Biochemist: The target is a winged helix-turn-helix transcriptional regulator from Bacillales.

Its sequence is: MQNKNDFQTDIVLNVMRASNLLSRIGGKITASVGVHSIQQWMLLNRIANHEGLAIKDLRQDTLVTKQNISSMVERLRQAGYVFTYEDFSDRRITRVKLTEQGHQILTDLTPLTYSTNDQIFEVFSSEELLYFASLVERLVSHLGQNIERKE

The starting minibinder is: SAVEESLAKLAASGGDPARSFRALQRLRALLVRLNGGDEEKADRQVRYSAEFVLAARRAGPDARALLERMLRVLYPDDEEAFRAVRDINFEILR

Backbone model:
Amino acid sequence: MQNKNDFQTDIVLNVMRASNLLSRIGGKITASVGVHSIQQWMLLNRIANHEGLAIKDLRQDTLVTKQNISSMVERLRQAGYVFTYEDFSDRRITRVKLTEQGHQILTDLTPLTYSTNDQIFEVFSSEELLYFASLVERLVSHLGQNIERKE
Amino acid sequence: SAVEESLAKLAASGGDPARSFRALQRLRALLVRLNGGDEEKADRQVRYSAEFVLAARRAGPDARALLERMLRVLYPDDEEAFRAVRDINFEILR
């Protein structure tokens, strides 16, 4: 094994390559049901898990920047997957919920996502995959905290 | 079993149970072969196919097109596997 710096560089490059490949796969999945990007799919899932969340609070996903959030919500609204409304107590706050069609599209995508994930991760044992998930989660959390501190 | 569980879900939403049962058995046999004998993986894929058919049924007149697009995601390059899996899923959908 080469020195630690060579190994770290290899990890960085391979994570970036994996991200690109996963984005291509995700694009095919979402296109099959008419969702235009993995980012739109992730936003739908976040809204589904946080019904009525203010649009300003949606950016806590590292794949969705705040400068893109309003335009992504508008695209989902125009597609019929979400609706927006003013907060009852503060009309300056816009909140978002899934429409019935939005819930249905997530339900329709779930088995395809699971089936594709089986293909993506079949090279790992269950034990390896659990460990990999832990390592990736720790890295993402660490990097996200550093970015938030600089903002 | 995966076939019996899948049949129960599919029968609740429509279709012909006898046709679906026979098609699911054929699908499982095909998937076992495609996965090199891995029965556990084949069983998971049978359950996924049942969900694809349920999703397709909700699409109304676009059901066959949606089902075909979903299956193409899983078999992008293997035309023989794609067609074999697709045709059995169409039998279940009908």

Structural biologist: Every structure and binding effect I describe is a computed prediction, and none comes from a measurement.

Biochemist: Is the binder's Leu74→Thr variant better, worse, or the same as the starting sequence for binding the target?

Structural biologist: About the same, by prediction. Leu74, on binder helix 4, rests against target Leu112 and Ser115, and its backbone hydrogen-bonds to target Gln119. The shorter, more polar threonine only grazes those residues. The contacts don't explain why that costs so little. The starting design remains the parent sequence, the one each candidate is built on until another improves on it.

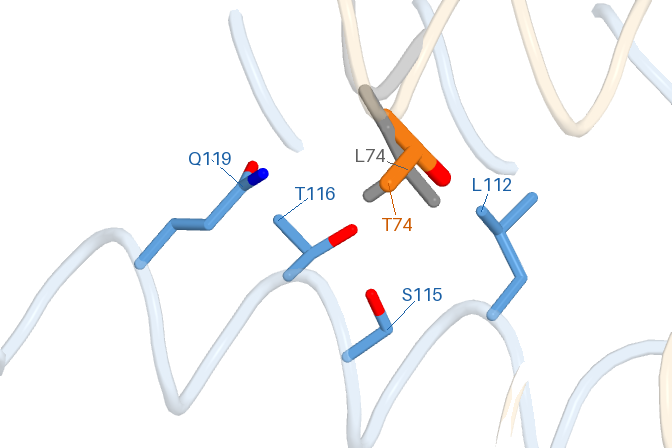
Leu74→Thr, with the old side chain in gray, the new one in orange, and target Leu112, Ser115, Thr116 and Gln119 in blue. Only one of the repeated predictions is pictured each time, with dashes for its possible hydrogen bonds; the text follows the consensus of the predictions, so the two can differ.

Biochemist: Is Val73→Met an upgrade?

Structural biologist: No, a large predicted downgrade. Val73, also on helix 4, sits against target Leu112, and with methionine the binder has no reliable placement on the target. Both side chains are hydrophobic, so I infer that shape matters: compact valine may fit where a long, flexible chain cannot. Val73 stays.

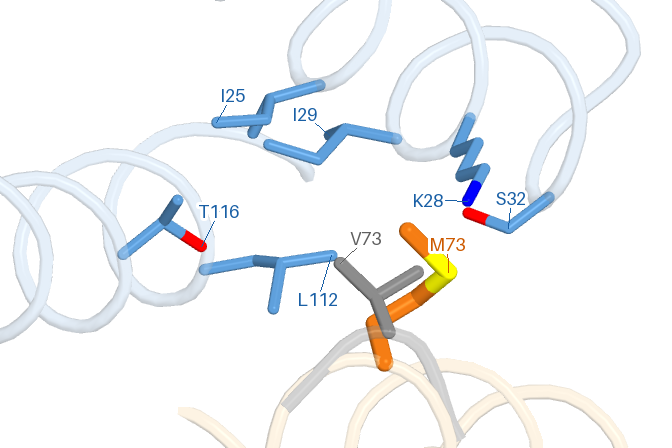
Val73→Met, with nearby target residues including Lys28, Ile29, Ser32 and Leu112.

Biochemist: Assess whether Tyr75→Asp damages binding to the target.

Structural biologist: It does; predicted binding suffers badly. Tyr75 lies in a binder loop and makes no consistent contact with the target, yet the aspartate candidate has no convincing bound arrangement. Direct contacts don't account for this. Trading an aromatic ring for a small charged group might disturb the binder's own structure near helix 4, but that is a guess. The tyrosine is kept.

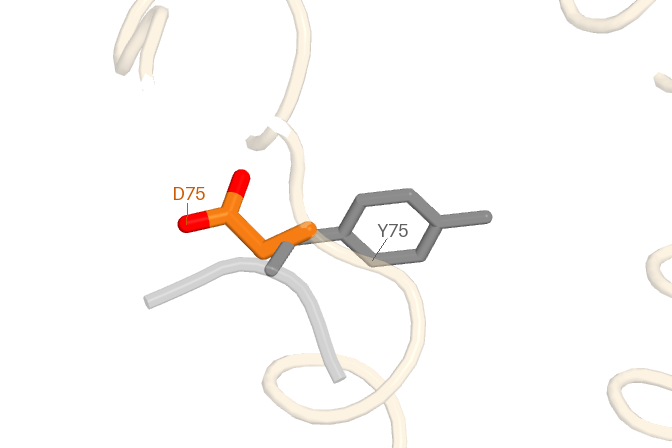
Tyr75→Asp, with no target residue close enough to be drawn.

Biochemist: If the parent sequence acquires Leu31→Phe, which direction would binding move?

Structural biologist: Upward, the prediction says. Position 31 is on binder helix 2, and neither side chain steadily touches the target. Elsewhere, binder Leu74 gains packing against target Gln119. The larger ring may adjust how the binder's helices sit together, which would make this an indirect effect. Phe31 joins the parent sequence.

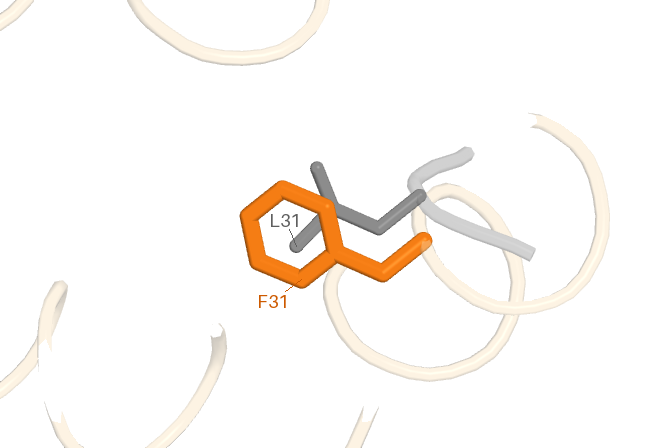
Leu31→Phe, with no target residue within drawing range.

Biochemist: Before I put Arg44→Gln on the order sheet, does it hurt binding?

Structural biologist: Yes, modelled binding suffers severely. Arg44, on binder helix 3, forms a salt bridge with target Asp118. Glutamine can hydrogen-bond but is shorter and neutral, and with it the binder's position on the target becomes uncertain. Losing the charge pair is the likely cause, so Arg44 stays.

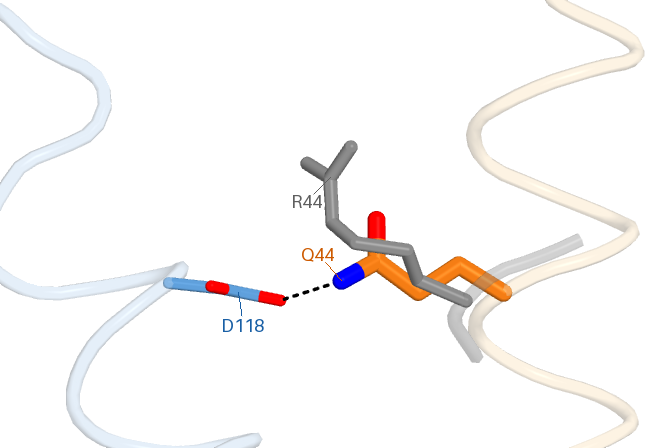
Arg44→Gln, shown with target Asp118.

Biochemist: How does Met70→Ile change affinity for the target?

Structural biologist: It is expected to lower it sharply. Met70 reaches from binder helix 4 to target Leu112, while the isoleucine candidate yields no dependable complex. Isoleucine is hydrophobic too, but it branches next to the backbone and may lack the reach and flexibility this spot needs. The parent sequence keeps methionine.

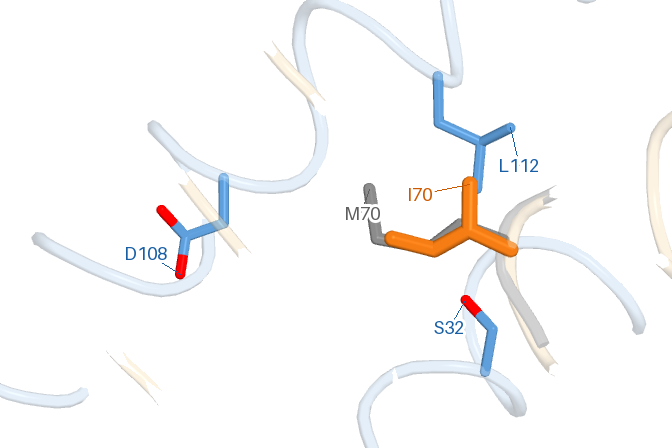
Met70→Ile, shown with target Ser32, Asp108 and Leu112.

Biochemist: Is Arg58→Leu better, worse, or the same as the parent sequence?

Structural biologist: Far worse, as computed. In the parent sequence, Arg58 on helix 3 lies against target Gln104 and makes a salt bridge with target Asp108. With leucine, no clear binding mode emerges. Leucine suits a helix, but it offers nothing to a carboxylate, which plausibly explains the drop at this polar patch. Arg58 is retained.

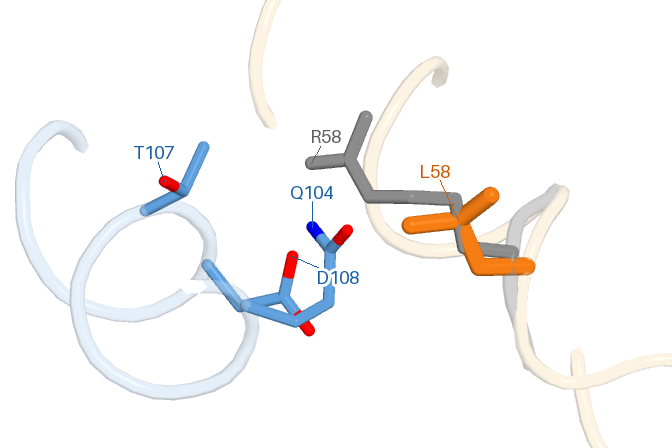
Arg58→Leu, laid onto the earlier design's pose, with target Gln104, Thr107 and Asp108.

Biochemist: Is Ala59→Arg an upgrade?

Structural biologist: Yes, a predicted upgrade. Ala59 on helix 3 has no lasting contact with the target, whereas arginine reaches target Asp108 and forms a salt bridge. Binder Leu66 also picks up a contact with target Val33. Asp108 already pairs with binder Arg58, so this acidic site seems to welcome more positive charge. Arg59 is carried forward alongside Phe31.

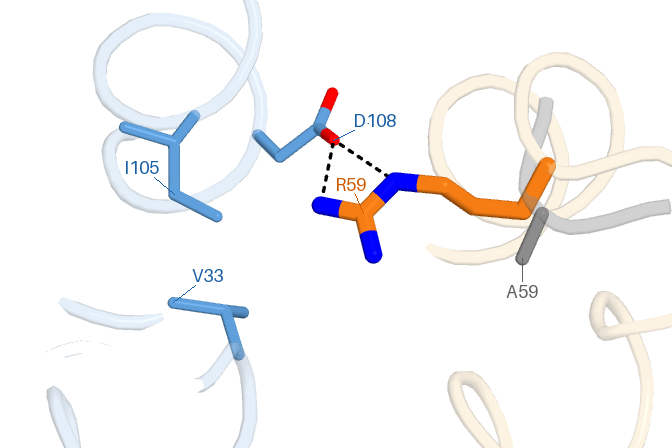
Ala59→Arg, shown with target Val33, Ile105 and Asp108.

Biochemist: Assess whether Glu51→Asp + Phe52→Ile + Ala63→Gly damages binding.

Structural biologist: It doesn't; modelled binding improves. On helix 3, Asp51 keeps glutamate's charge and its contact with target Pro111, using a shorter side chain. Phe52 touches target Pro111 and Leu112, while the smaller Ile52 retains only Pro111. Position 63, on helix 4, has no steady target contact as alanine or glycine. These contacts don't explain the gain, and because the edits arrive together, none can take the credit. All three enter the parent sequence.

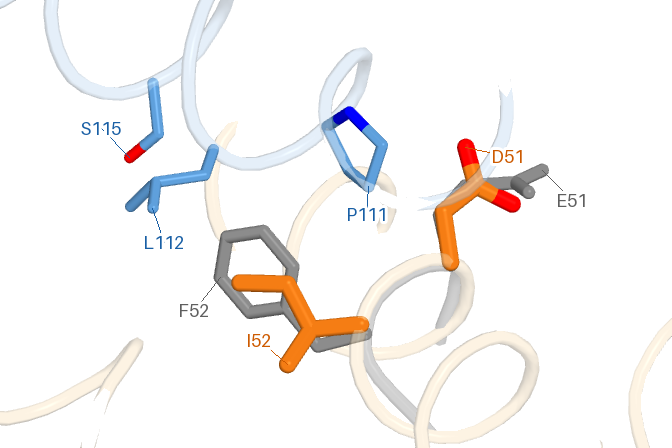
Glu51→Asp + Phe52→Ile, shown with target Pro111, Leu112 and Ser115.

Biochemist: Suppose the parent sequence acquires Ser13→Ala. Which way would binding move?

Structural biologist: Probably nowhere; the prediction stays about flat. Position 13 is on binder helix 1, and neither residue engages the target. Alanine generally favors helices more than serine does, but that brings no evident benefit here, so Ser13 stays.

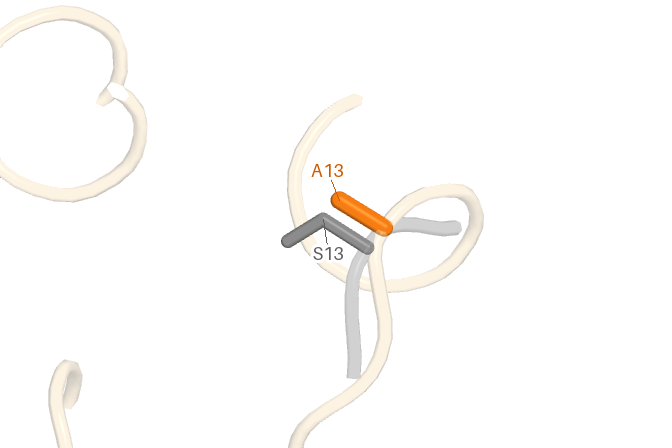
Ser13→Ala, with no target residue near enough to show.

Biochemist: Before I order Tyr48→Phe + Asp51→Asn + Leu66→Gln, tell me: does it hurt binding?

Structural biologist: Yes, predicted binding suffers greatly. On helix 3, Tyr48 nestles against target Tyr114, Ser115 and Asp118 and hydrogen-bonds to that aspartate, while binder Asp51 touches target Pro111. On helix 4, Leu66 meets target Val33. The candidate cannot be placed on the target with any certainty.

Each edit has a possible cost: phenylalanine lacks tyrosine's hydroxyl, asparagine removes a charge, and glutamine puts a polar group at a hydrophobic contact. I can't separate their effects, and none is kept.

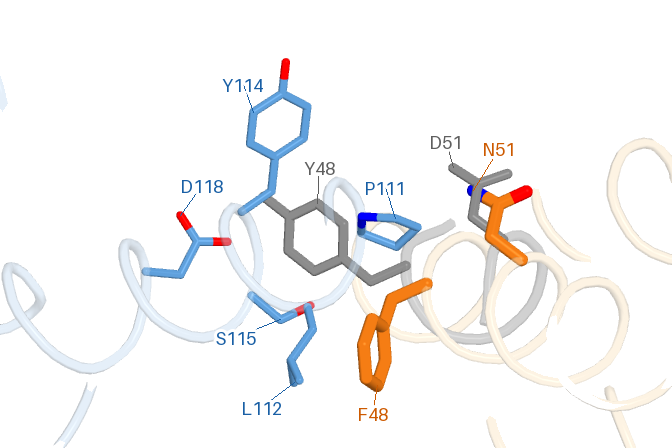
Tyr48→Phe + Asp51→Asn, shown with target Pro111, Leu112, Tyr114, Ser115 and Asp118.

Biochemist: How does Ala18→Glu change affinity?

Structural biologist: It is expected to leave it about unchanged. Position 18, on binder helix 2, has no regular target contact before or after, so the added negative charge apparently finds nothing there to attract or repel. The parent sequence keeps Ala18.

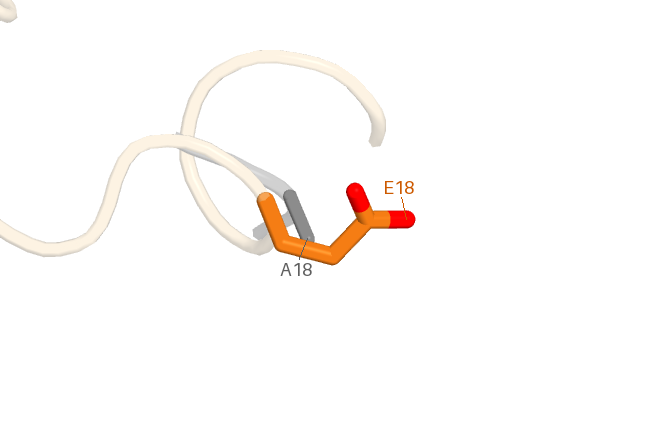
Ala18→Glu, with no target residue close enough to appear.

Biochemist: Is Leu67→Ile better, worse, or the same for binding?

Structural biologist: Better, according to the prediction. Neither isomer at this helix 4 position makes a persistent target contact, and neighboring binder Leu66 actually loses its contact with target Val33. The interface therefore offers no explanation, although moving the side-chain branch might improve packing within the binder. Ile67 goes into the parent sequence.

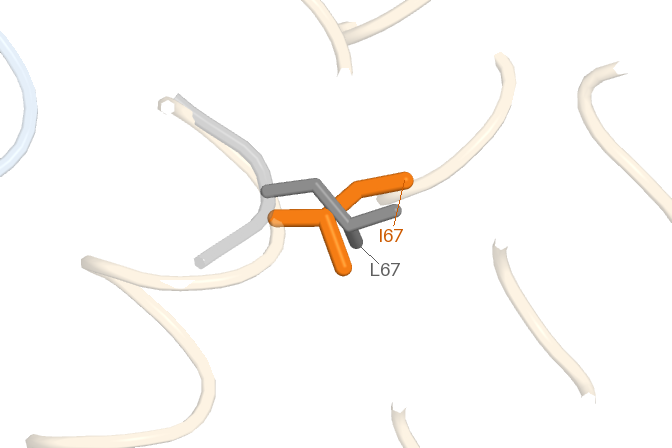
Leu67→Ile, with no target residue near enough to be drawn.

Biochemist: Is Arg44→Tyr an upgrade?

Structural biologist: No, a steep downgrade in computed binding. The salt bridge from helix 3 to target Asp118 disappears, and tyrosine establishes no stable contact in its place. Glutamine and tyrosine differ greatly in shape, but both are neutral and both fare badly, which points to a need for arginine's positive charge, perhaps along with its reach. Arg44 stays.

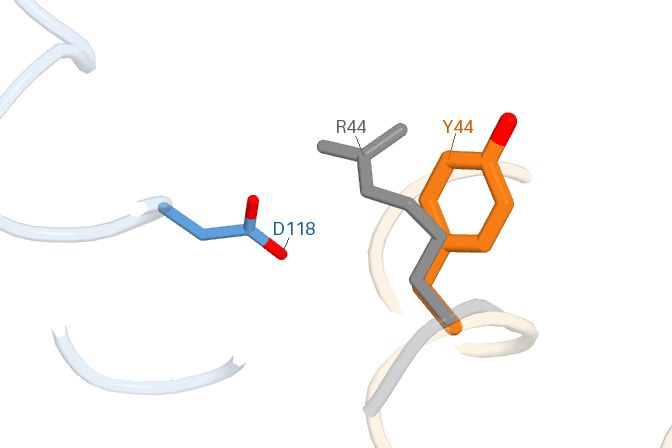
Arg44→Tyr, shown with target Asp118.

Biochemist: Assess whether Arg59→Ser damages binding.

Structural biologist: It does; predicted binding suffers, though less than with the edits at position 44. Arg59 on helix 3 pairs with target Asp108, while the short, neutral serine makes no steady target contact. Alanine and serine both trail arginine here, supporting the inference that the salt bridge is useful. Arg59 remains.

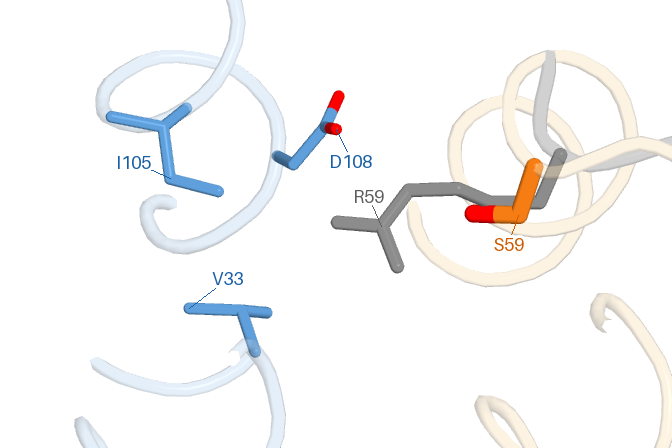
Arg59→Ser, shown with target Val33, Ile105 and Asp108.

Biochemist: If the parent sequence acquires Val73→Asp, where would binding go?

Structural biologist: Far downward, by prediction. Val73 on helix 4 now touches target Lys28 as well as Leu112, and the aspartate candidate has no well-defined bound position. A nearby lysine might seem to invite an acid, but burying a carboxylate against leucine is probably costly. Together with the methionine result, this suggests the site needs a side chain that is both compact and nonpolar. Val73 stays.

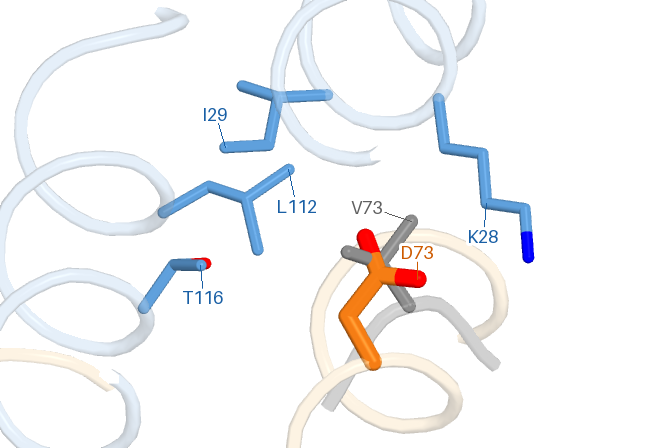
Val73→Asp, laid onto the earlier design's pose, with target Lys28, Ile29, Leu112 and Thr116.

Biochemist: Which design comes out best overall?

Structural biologist: The one carrying Leu31→Phe + Glu51→Asp + Phe52→Ile + Ala59→Arg + Ala63→Gly + Leu67→Ile. It is predicted to bind far better than the starting design, and its interface is modelled with confidence.

Its sequence is: SAVEESLAKLAASGGDPARSFRALQRLRALFVRLNGGDEEKADRQVRYSADIVLAARRRGPDGRALIERMLRVLYPDDEEAFRAVRDINFEILR

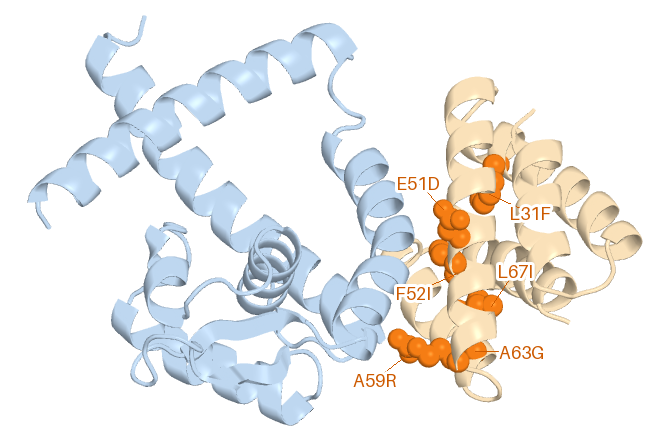
The whole final complex, with the target in pale blue, the binder in pale orange, and side chains that differ from the start as orange spheres.

Biochemist: So what does this target want from a binder?

Structural biologist: The predictions favor a hydrophobic center flanked by positive charges, presented by binder helices 3 and 4. On helix 3, they favor long, basic side chains: Arg44 for target Asp118, and Arg58 and Arg59 for target Asp108. Binder Lys41 also pairs with target Glu122, though no candidate tests it. Between these charges, binder Tyr48 supplies packing and a hydrogen bond to target Asp118, and binder Asp51 and Ile52 cover target Pro111. Those positions change only in combined edits, so their individual needs are less certain.

On helix 4, the predictions favor flexible Met70 and compact Val73 against target Leu112. Binder Leu74 is more forgiving, at least of threonine, and binder Arg69 adds an untested hydrogen bond to the backbone of target Ser32. Away from the contact surface, they also favor Phe31 and Ile67 in the binder.

They argue against neutral replacements for binder Arg44, Arg58 or Arg59, a longer or charged side chain at 73, isoleucine at 70, and the combination Tyr48→Phe + Asp51→Asn + Leu66→Gln. They also disfavor aspartate in place of binder Tyr75, so a residue that doesn't touch the target is not automatically free to change.